Engineer: How does an antibody grip a site that mixes tyrosine rings, a glycine-rich loop and charged side chains? The target is a glyoxalase from Actinomycetes: MFKTVLTVVEDLAAAKAAWSAILGDPSTDSPYYVGWTDGDHEVGLTPVQDPADKGSVAYWHTSDIDAAMSGVVDAGGSRVKEPQDVGGGRLVAVVADPEGNRIGLIQDPA

The starting Fv, with heavy chain (HC) and light chain (LC) each numbered sequentially: VH: EVQLQQSGAELVRPGASVKLSCTASGFTFTSYYTHWVKQRPEQGLEWIGRIDPSDGSTRYAPKFQDKATITADTSSNTAYLQLSSLTSEDTAVYYCTRSNGFSLGILDYWGQGTTLTVSS VL: DIQMTQTTSSLSASLGDRVTISCRASQDIKNLLNWYQQKPDGTVKLLIYYTDDLESGVPSRFSGSGSGTDYSLTISNLEQEDIATYFCQQGLGANLTFGGGTKVEIK

Computed backbone of the complex, before any changes:
Amino acid sequence: MFKTVLTVVEDLAAAKAAWSAILGDPSTDSPYYVGWTDGDHEVGLTPVQDPADKGSVAYWHTSDIDAAMSGVVDAGGSRVKEPQDVGGGRLVAVVADPEGNRIGLIQDPA
Amino acid sequence: EVQLQQSGAELVRPGASVKLSCTASGFTFTSYYTHWVKQRPEQGLEWIGRIDPSDGSTRYAPKFQDKATITADTSSNTAYLQLSSLTSEDTAVYYCTRSNGFSLGILDYWGQGTTLTVSS
Amino acid sequence: DIQMTQTTSSLSASLGDRVTISCRASQDIKNLLNWYQQKPDGTVKLLIYYTDDLESGVPSRFSGSGSGTDYSLTISNLEQEDIATYFCQQGLGANLTFGGGTKVEIK
């Protein structure tokens, strides 16, 4: 299910100011993540570490991140970022469709 | 202002059950995980488990799997910890605390704690 | 589960001292290590998250460091209000675990 849109930015303070003009005060405000909650969903900003990650990616929950990634590849897509631990047992990954549009995946522990 | 207001001290007998409460205000309750943490006298902190109030899903540390039940009531912004079959080992202070949807392992606000005494 | 060890359960220091509290994890926790302060009245607050990032409102005399399995909290200039017990906590695993705590007292 859709979870969040994460936007990777070069200047977190500038992006925070721009997004706050629409979304108001953030619910989470730290040097590594700024977030706004809208019901069950979240809009987040994080500083770029790898320039290839810059931009916005929508993230969906999956119960099996490796199977979901393999399914996208079987359909003609590609693996962009392998699963990474981000804390609390959460894994995140990125795939792309055949046109290169990125799709984010989140697997939370059972 | 963010608050996690916990219920008052409890004195209970062995073998009984108890239900502790934690009421949230100043933030969107369904956007944060609520965690429970146990501290026995002169001892460290033990993570009991957590609930996502948006869908009721829970996770428990193995030690507490058969001892604790965590629930949430989104209409009252309240999380609950129920402890069953109480023994002297359950005598402790119990804290509720929260983590946000991105930083699941960071417990950024803590309730004041509830003292539970199990005594015959 | 990932085990967290604080081998020093208490320490005494003078006002103005530099105090360092150690924490060890049973496996690499990828800098997902947090520090909490518990005051004598039982109040618990987050001090440091992700090894070295200060929570809002935490005095700059607090700092964190480490990587892999070995982490530390430093108070550069101990003050009366820093009398507390300090706990480390790993945030990598699905099951969160804490160190045993280090109580800081003034001589």

Analyst: Rings invite packing, glycines expose backbone for hydrogen bonds, and charges need partners. Every structure and outcome here is a computed prediction, untested by experiment.

Engineer: Take HC N100K with LC A94I. In CDR-H3, N100 grazes target T28; in CDR-L3, A94 rests against target P109. Stronger or weaker?

Analyst: Much weaker, as predicted. No reliable pose emerges, so either the added charge or the added bulk could be responsible.

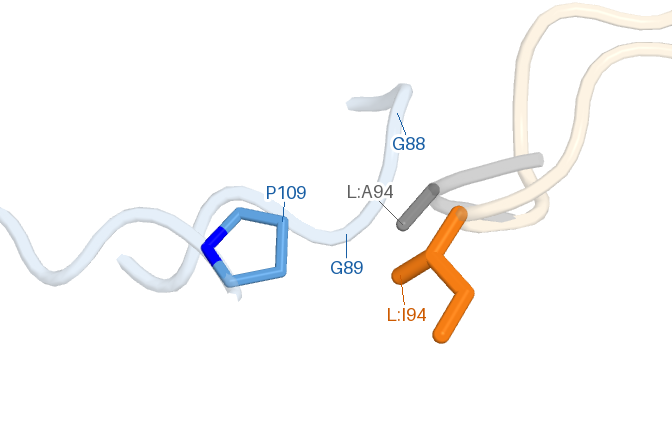
LC A94I near target G88, G89 and P109, with the old side chain gray, the new one orange and target residues blue. Here and below, any dashes link polar atoms that lie close in one sampled model; the text goes by what most predictions agree on, which may be fewer bonds.

Engineer: Should I prioritize HC L104Q with LC Y49K? L104 lies against target R90, and framework residue Y49 against target Y32.

Analyst: No, predicted binding falls. The pose is uncertain, but both swaps put polar groups where packing surfaces sit.

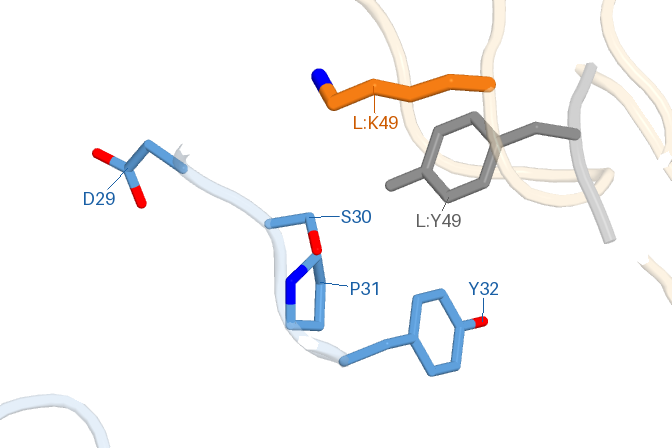
LC Y49K near target D29, S30, P31 and Y32.

Engineer: Assess HC L104Y alone, again replacing the leucine on target R90.

Analyst: Likely to lose a lot of affinity. The model cannot place it confidently; perhaps leucine fits along the arginine in a way a rigid ring cannot.

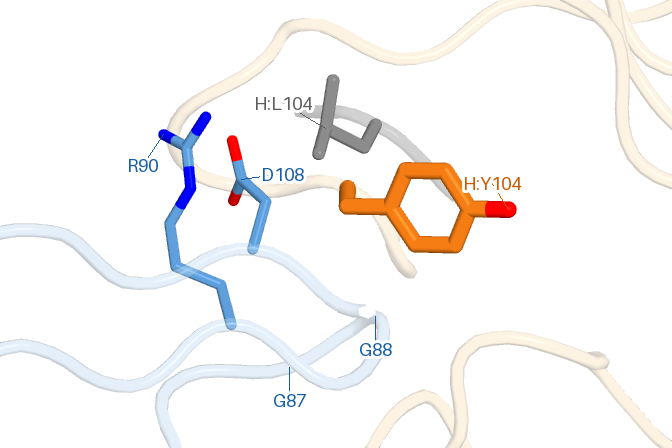
HC L104Y near target G87, G88, R90 and D108.

Engineer: HC R50, in CDR-H2, skims target P109, and HC F102 packs against target Y33. How would R50L with F102Q bind?

Analyst: Far more weakly, by prediction, with no dependable pose. Losing the ring contact is a plausible cause, though the swaps cannot be separated.

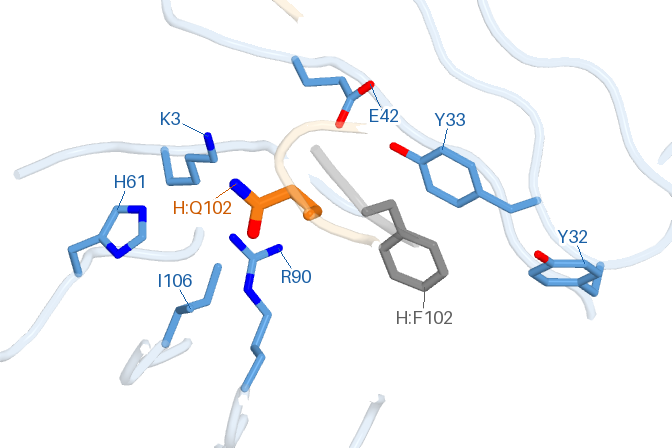
HC F102Q laid onto the earlier pose, near target Y32, Y33, E42 and R90.

Engineer: Is HC I106V with LC G93I worth making? I106 contacts target Y32, while G93 brushes target G88 and G89.

Analyst: Deprioritize it; computed binding drops. Without a trustworthy pose, I can only suspect reduced packing from valine or crowding from isoleucine.

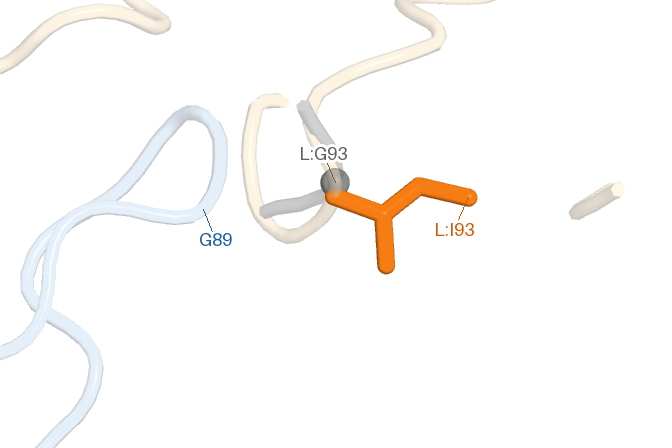
LC G93I beside target G89.

Engineer: Assess HC N100L, F102M, S103W and L104D together. N100 and S103 lightly touch target T28 and Y32; F102 and L104 pack against target Y33 and R90.

Analyst: Likely to lose affinity. Its placement is unresolved, and too much of CDR-H3 changes to blame one swap.

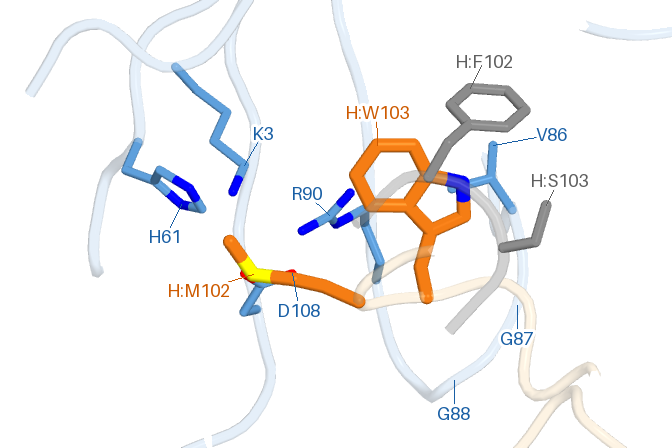
HC F102M and S103W laid onto the earlier pose, near target V86, G87, G88 and R90.

Engineer: What about HC S103F alone, where serine hardly reaches target Y32? Stronger or weaker?

Analyst: Stronger in the prediction, and it becomes the baseline. Phenylalanine packs against target Y32, Y33 and V86, probably covering nonpolar surface that serine leaves open.

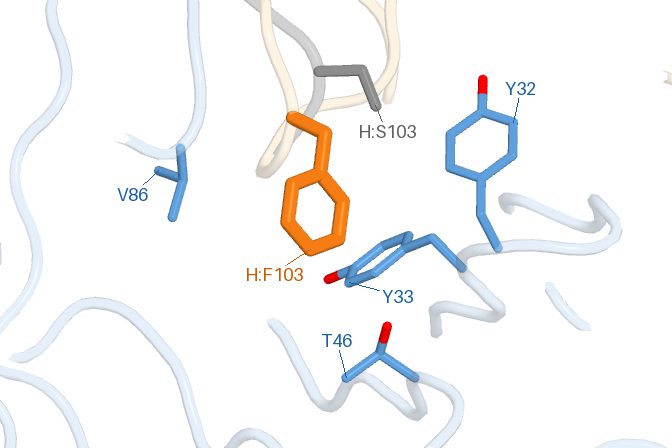
HC S103F near target Y32, Y33, T46 and V86.

Engineer: LC Y49 now rests on target P31 and Y32. Should I prioritize Y49W?

Analyst: No, modelled binding falls. Tryptophan touches the same residues, so the contacts do not explain the loss.

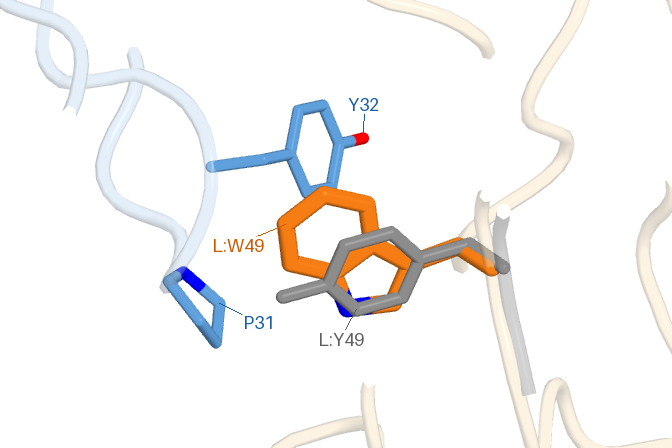
LC Y49W beside target P31 and Y32.

Engineer: Assess LC Y49A, at that same spot, with HC G105N, where glycine skirts target G87 and G88.

Analyst: Likely to gain affinity, so both swaps enter the baseline. N105 packs against target G87, and A49 still touches target Y32. LC D53 and E55 now reach that tyrosine too, E55 with a hydrogen bond, perhaps because alanine makes room. Losses include the LC K30 salt bridge to target D85 and the LC L92 backbone bond to target G88. Neither swap earns sole credit.

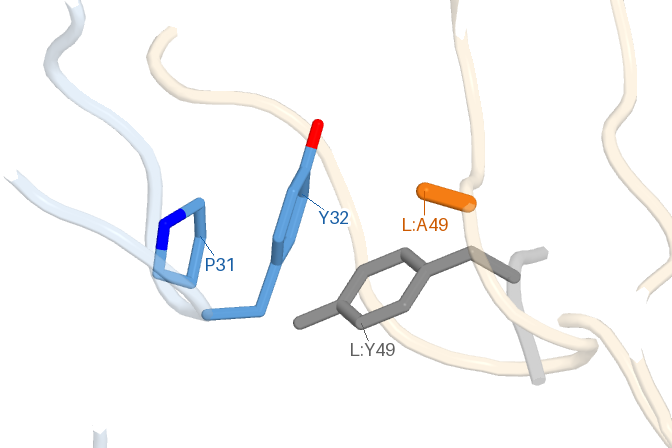
LC Y49A beside target P31 and Y32.

Engineer: If LC A49, against target Y32, becomes lysine, is A49K stronger or weaker?

Analyst: Predicted to be much weaker, with no settled pose. Both designs with lysine here fare poorly, suggesting that a long, charged side chain does not suit this spot.

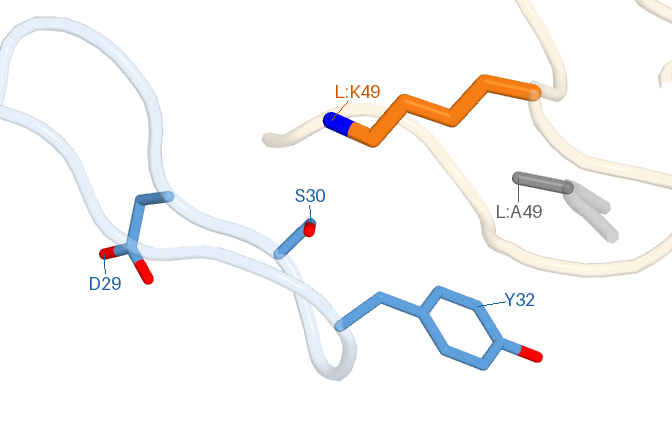
LC A49K near target D29, S30 and Y32.

Engineer: Should I prioritize HC G101S with LC G93E? G101 grazes target T28, E42 and R90; G93 hydrogen-bonds through its backbone to target D85 and G89.

Analyst: No, expected binding falls sharply, and the pose is unreliable. Either glycine may need its flexibility, and glutamate could repel target D85.

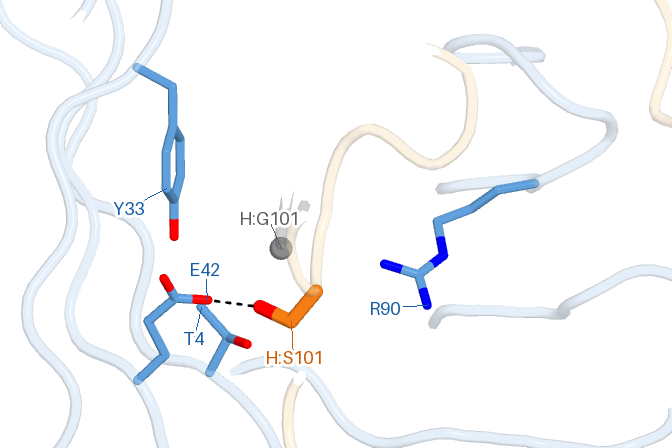
HC G101S near target T4, Y33, E42 and R90.

Engineer: Assess HC F103I, replacing the ring against target Y32, Y33 and V86.

Analyst: Likely to lose substantial affinity. No convincing pose appears. Isoleucine is also hydrophobic, so its branching near the backbone may be the problem.

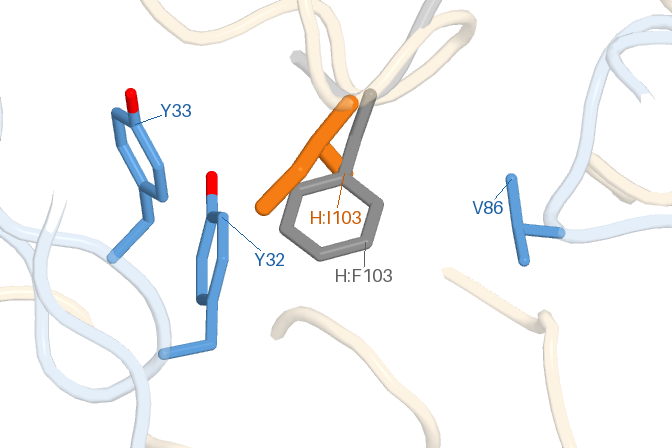
HC F103I near target Y32, Y33 and V86.

Engineer: And returning that ring to serine, HC F103S: stronger or weaker?

Analyst: Neither; predicted binding is comparable, and the baseline keeps phenylalanine. Serine only brushes target V86 and G87, but HC Y32 gains a hydrogen bond to the target S27 backbone, which may compensate. The ring's value apparently depends on its surroundings.

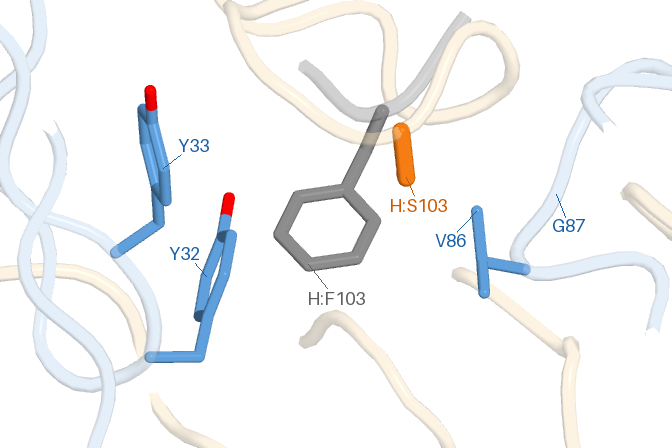
HC F103S near target Y32, Y33, V86 and G87.

Engineer: Next come HC S31G, Y33W and N105G with LC A49V. In CDR-H1, S31 contacts target T37 and hydrogen-bonds to target G39, while HC Y33 skims target D108. N105 rests on target G87, and A49 on target Y32. A priority?

Analyst: Yes, predicted binding rises, and all four carry forward. The new HC residues touch only lightly, while V49 stays against target Y32. The LC K30 salt bridge and L92 backbone bond return, and HC Y32 packs against target S27, although LC D53's packing and E55's hydrogen bond are lost. Better seating on the glycine loop may explain it, but no swap is isolated.

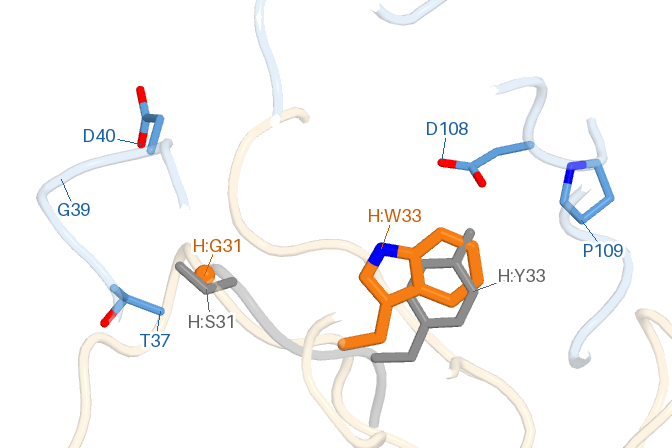
HC S31G and Y33W near target T37, G39, D108 and P109.

Engineer: Assess LC L54F in CDR-L2, where leucine scarcely meets target P31.

Analyst: Likely to gain affinity, and it joins the baseline. The ring only grazes target P31 and Y32, so the benefit is probably indirect. LC E55 regains its hydrogen bond to target Y32 and LC L32 packs against target D85, while HC F103 leaves target Y32.

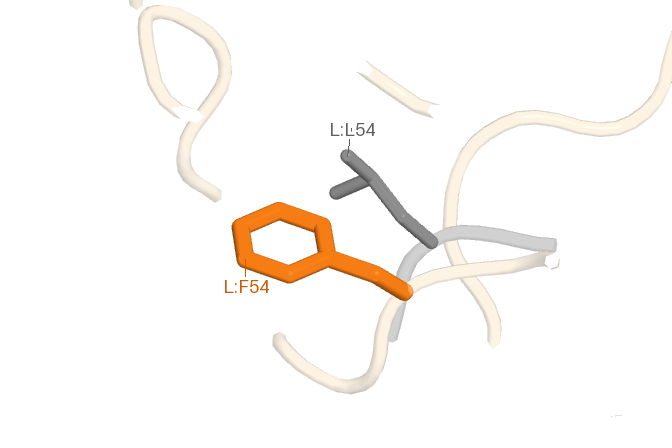
LC L54F, with no target residue close enough to be drawn.

Engineer: HC Y32 hydrogen-bonds to target S27 and T28 and packs against target S27 and T37. LC L92 lies on target D85, with backbone bonds to target G88 and G89. Is HC Y32H with LC L92K stronger or weaker?

Analyst: Stronger, as modelled, and both swaps stay. K92 keeps leucine's contacts and takes over the target D85 salt bridge from LC K30. H32 retains the bond to target S27, and HC T28 now meets target T37. Lysine plausibly suits this site by combining packing with charge, though histidine may contribute too.

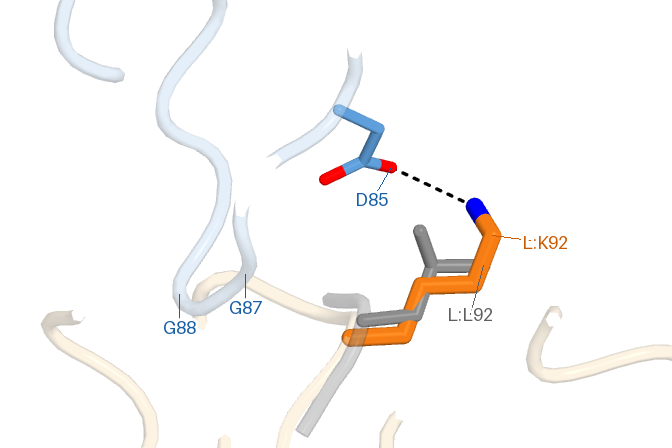
LC L92K near target D85, G87 and G88.

Engineer: Should I prioritize HC F103M with LC A94S? F103 contacts target Y33 and V86, and A94 target P109.

Analyst: No, predicted binding falls. Methionine reaches target Y32 and Y33 but leaves V86, while serine stays on target P109. HC R98 loses its hydrogen bond to target T28. New contacts, including a bond from LC Y50 to the target V86 backbone, apparently do not compensate, and either swap could be responsible.

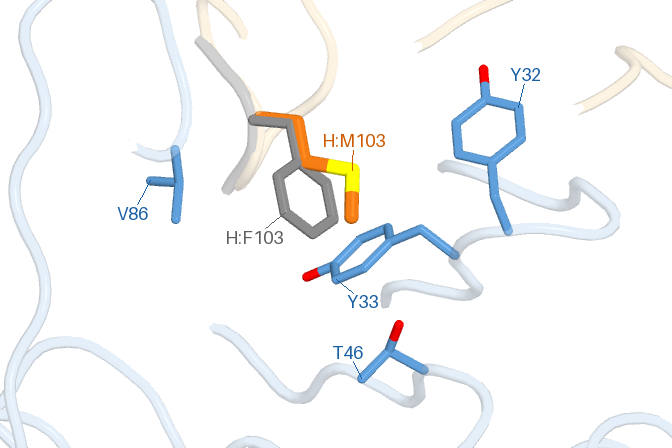
HC F103M near target Y32, Y33, T46 and V86.

Engineer: Which design comes out best overall?

Analyst: The one carrying HC S31G, Y32H, Y33W and S103F with LC Y49V, L54F and L92K. It is predicted to bind far better than the start, with a confident interface: VH: EVQLQQSGAELVRPGASVKLSCTASGFTFTGHWTHWVKQRPEQGLEWIGRIDPSDGSTRYAPKFQDKATITADTSSNTAYLQLSSLTSEDTAVYYCTRSNGFFLGILDYWGQGTTLTVSS VL: DIQMTQTTSSLSASLGDRVTISCRASQDIKNLLNWYQQKPDGTVKLLIVYTDDFESGVPSRFSGSGSGTDYSLTISNLEQEDIATYFCQQGKGANLTFGGGTKVEIK

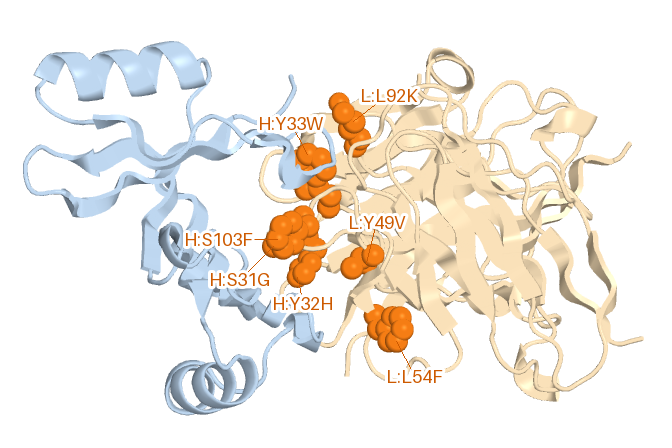
The final complex, target pale blue and binder pale orange, with side chains that differ from the start as orange spheres.

Engineer: So what does this target want?

Analyst: The predictions favor a nonpolar CDR-H3 tip: phenylalanine at HC 102 against target T4, L6 and Y33, phenylalanine at HC 103 against target Y33 and V86, though serine can hold its own, and leucine at HC 104 along target R90. Beside target Y32, they favor a small nonpolar residue at LC 49, with LC E55 hydrogen-bonding nearby.

The target's glycine loop takes backbone bonds from LC G91 and K92, whose charge pairs with target D85. HC H32 and R98 supply polar contacts around target S27 and T28, while HC R59 and LC A94 hold target A110 and P109, respectively.

The predictions disfavor lysine or tryptophan at LC 49, isoleucine at HC 103 and tyrosine at HC 104. Replacing HC G101, HC F102 or LC G93 also looks risky, though that evidence comes only from combined swaps.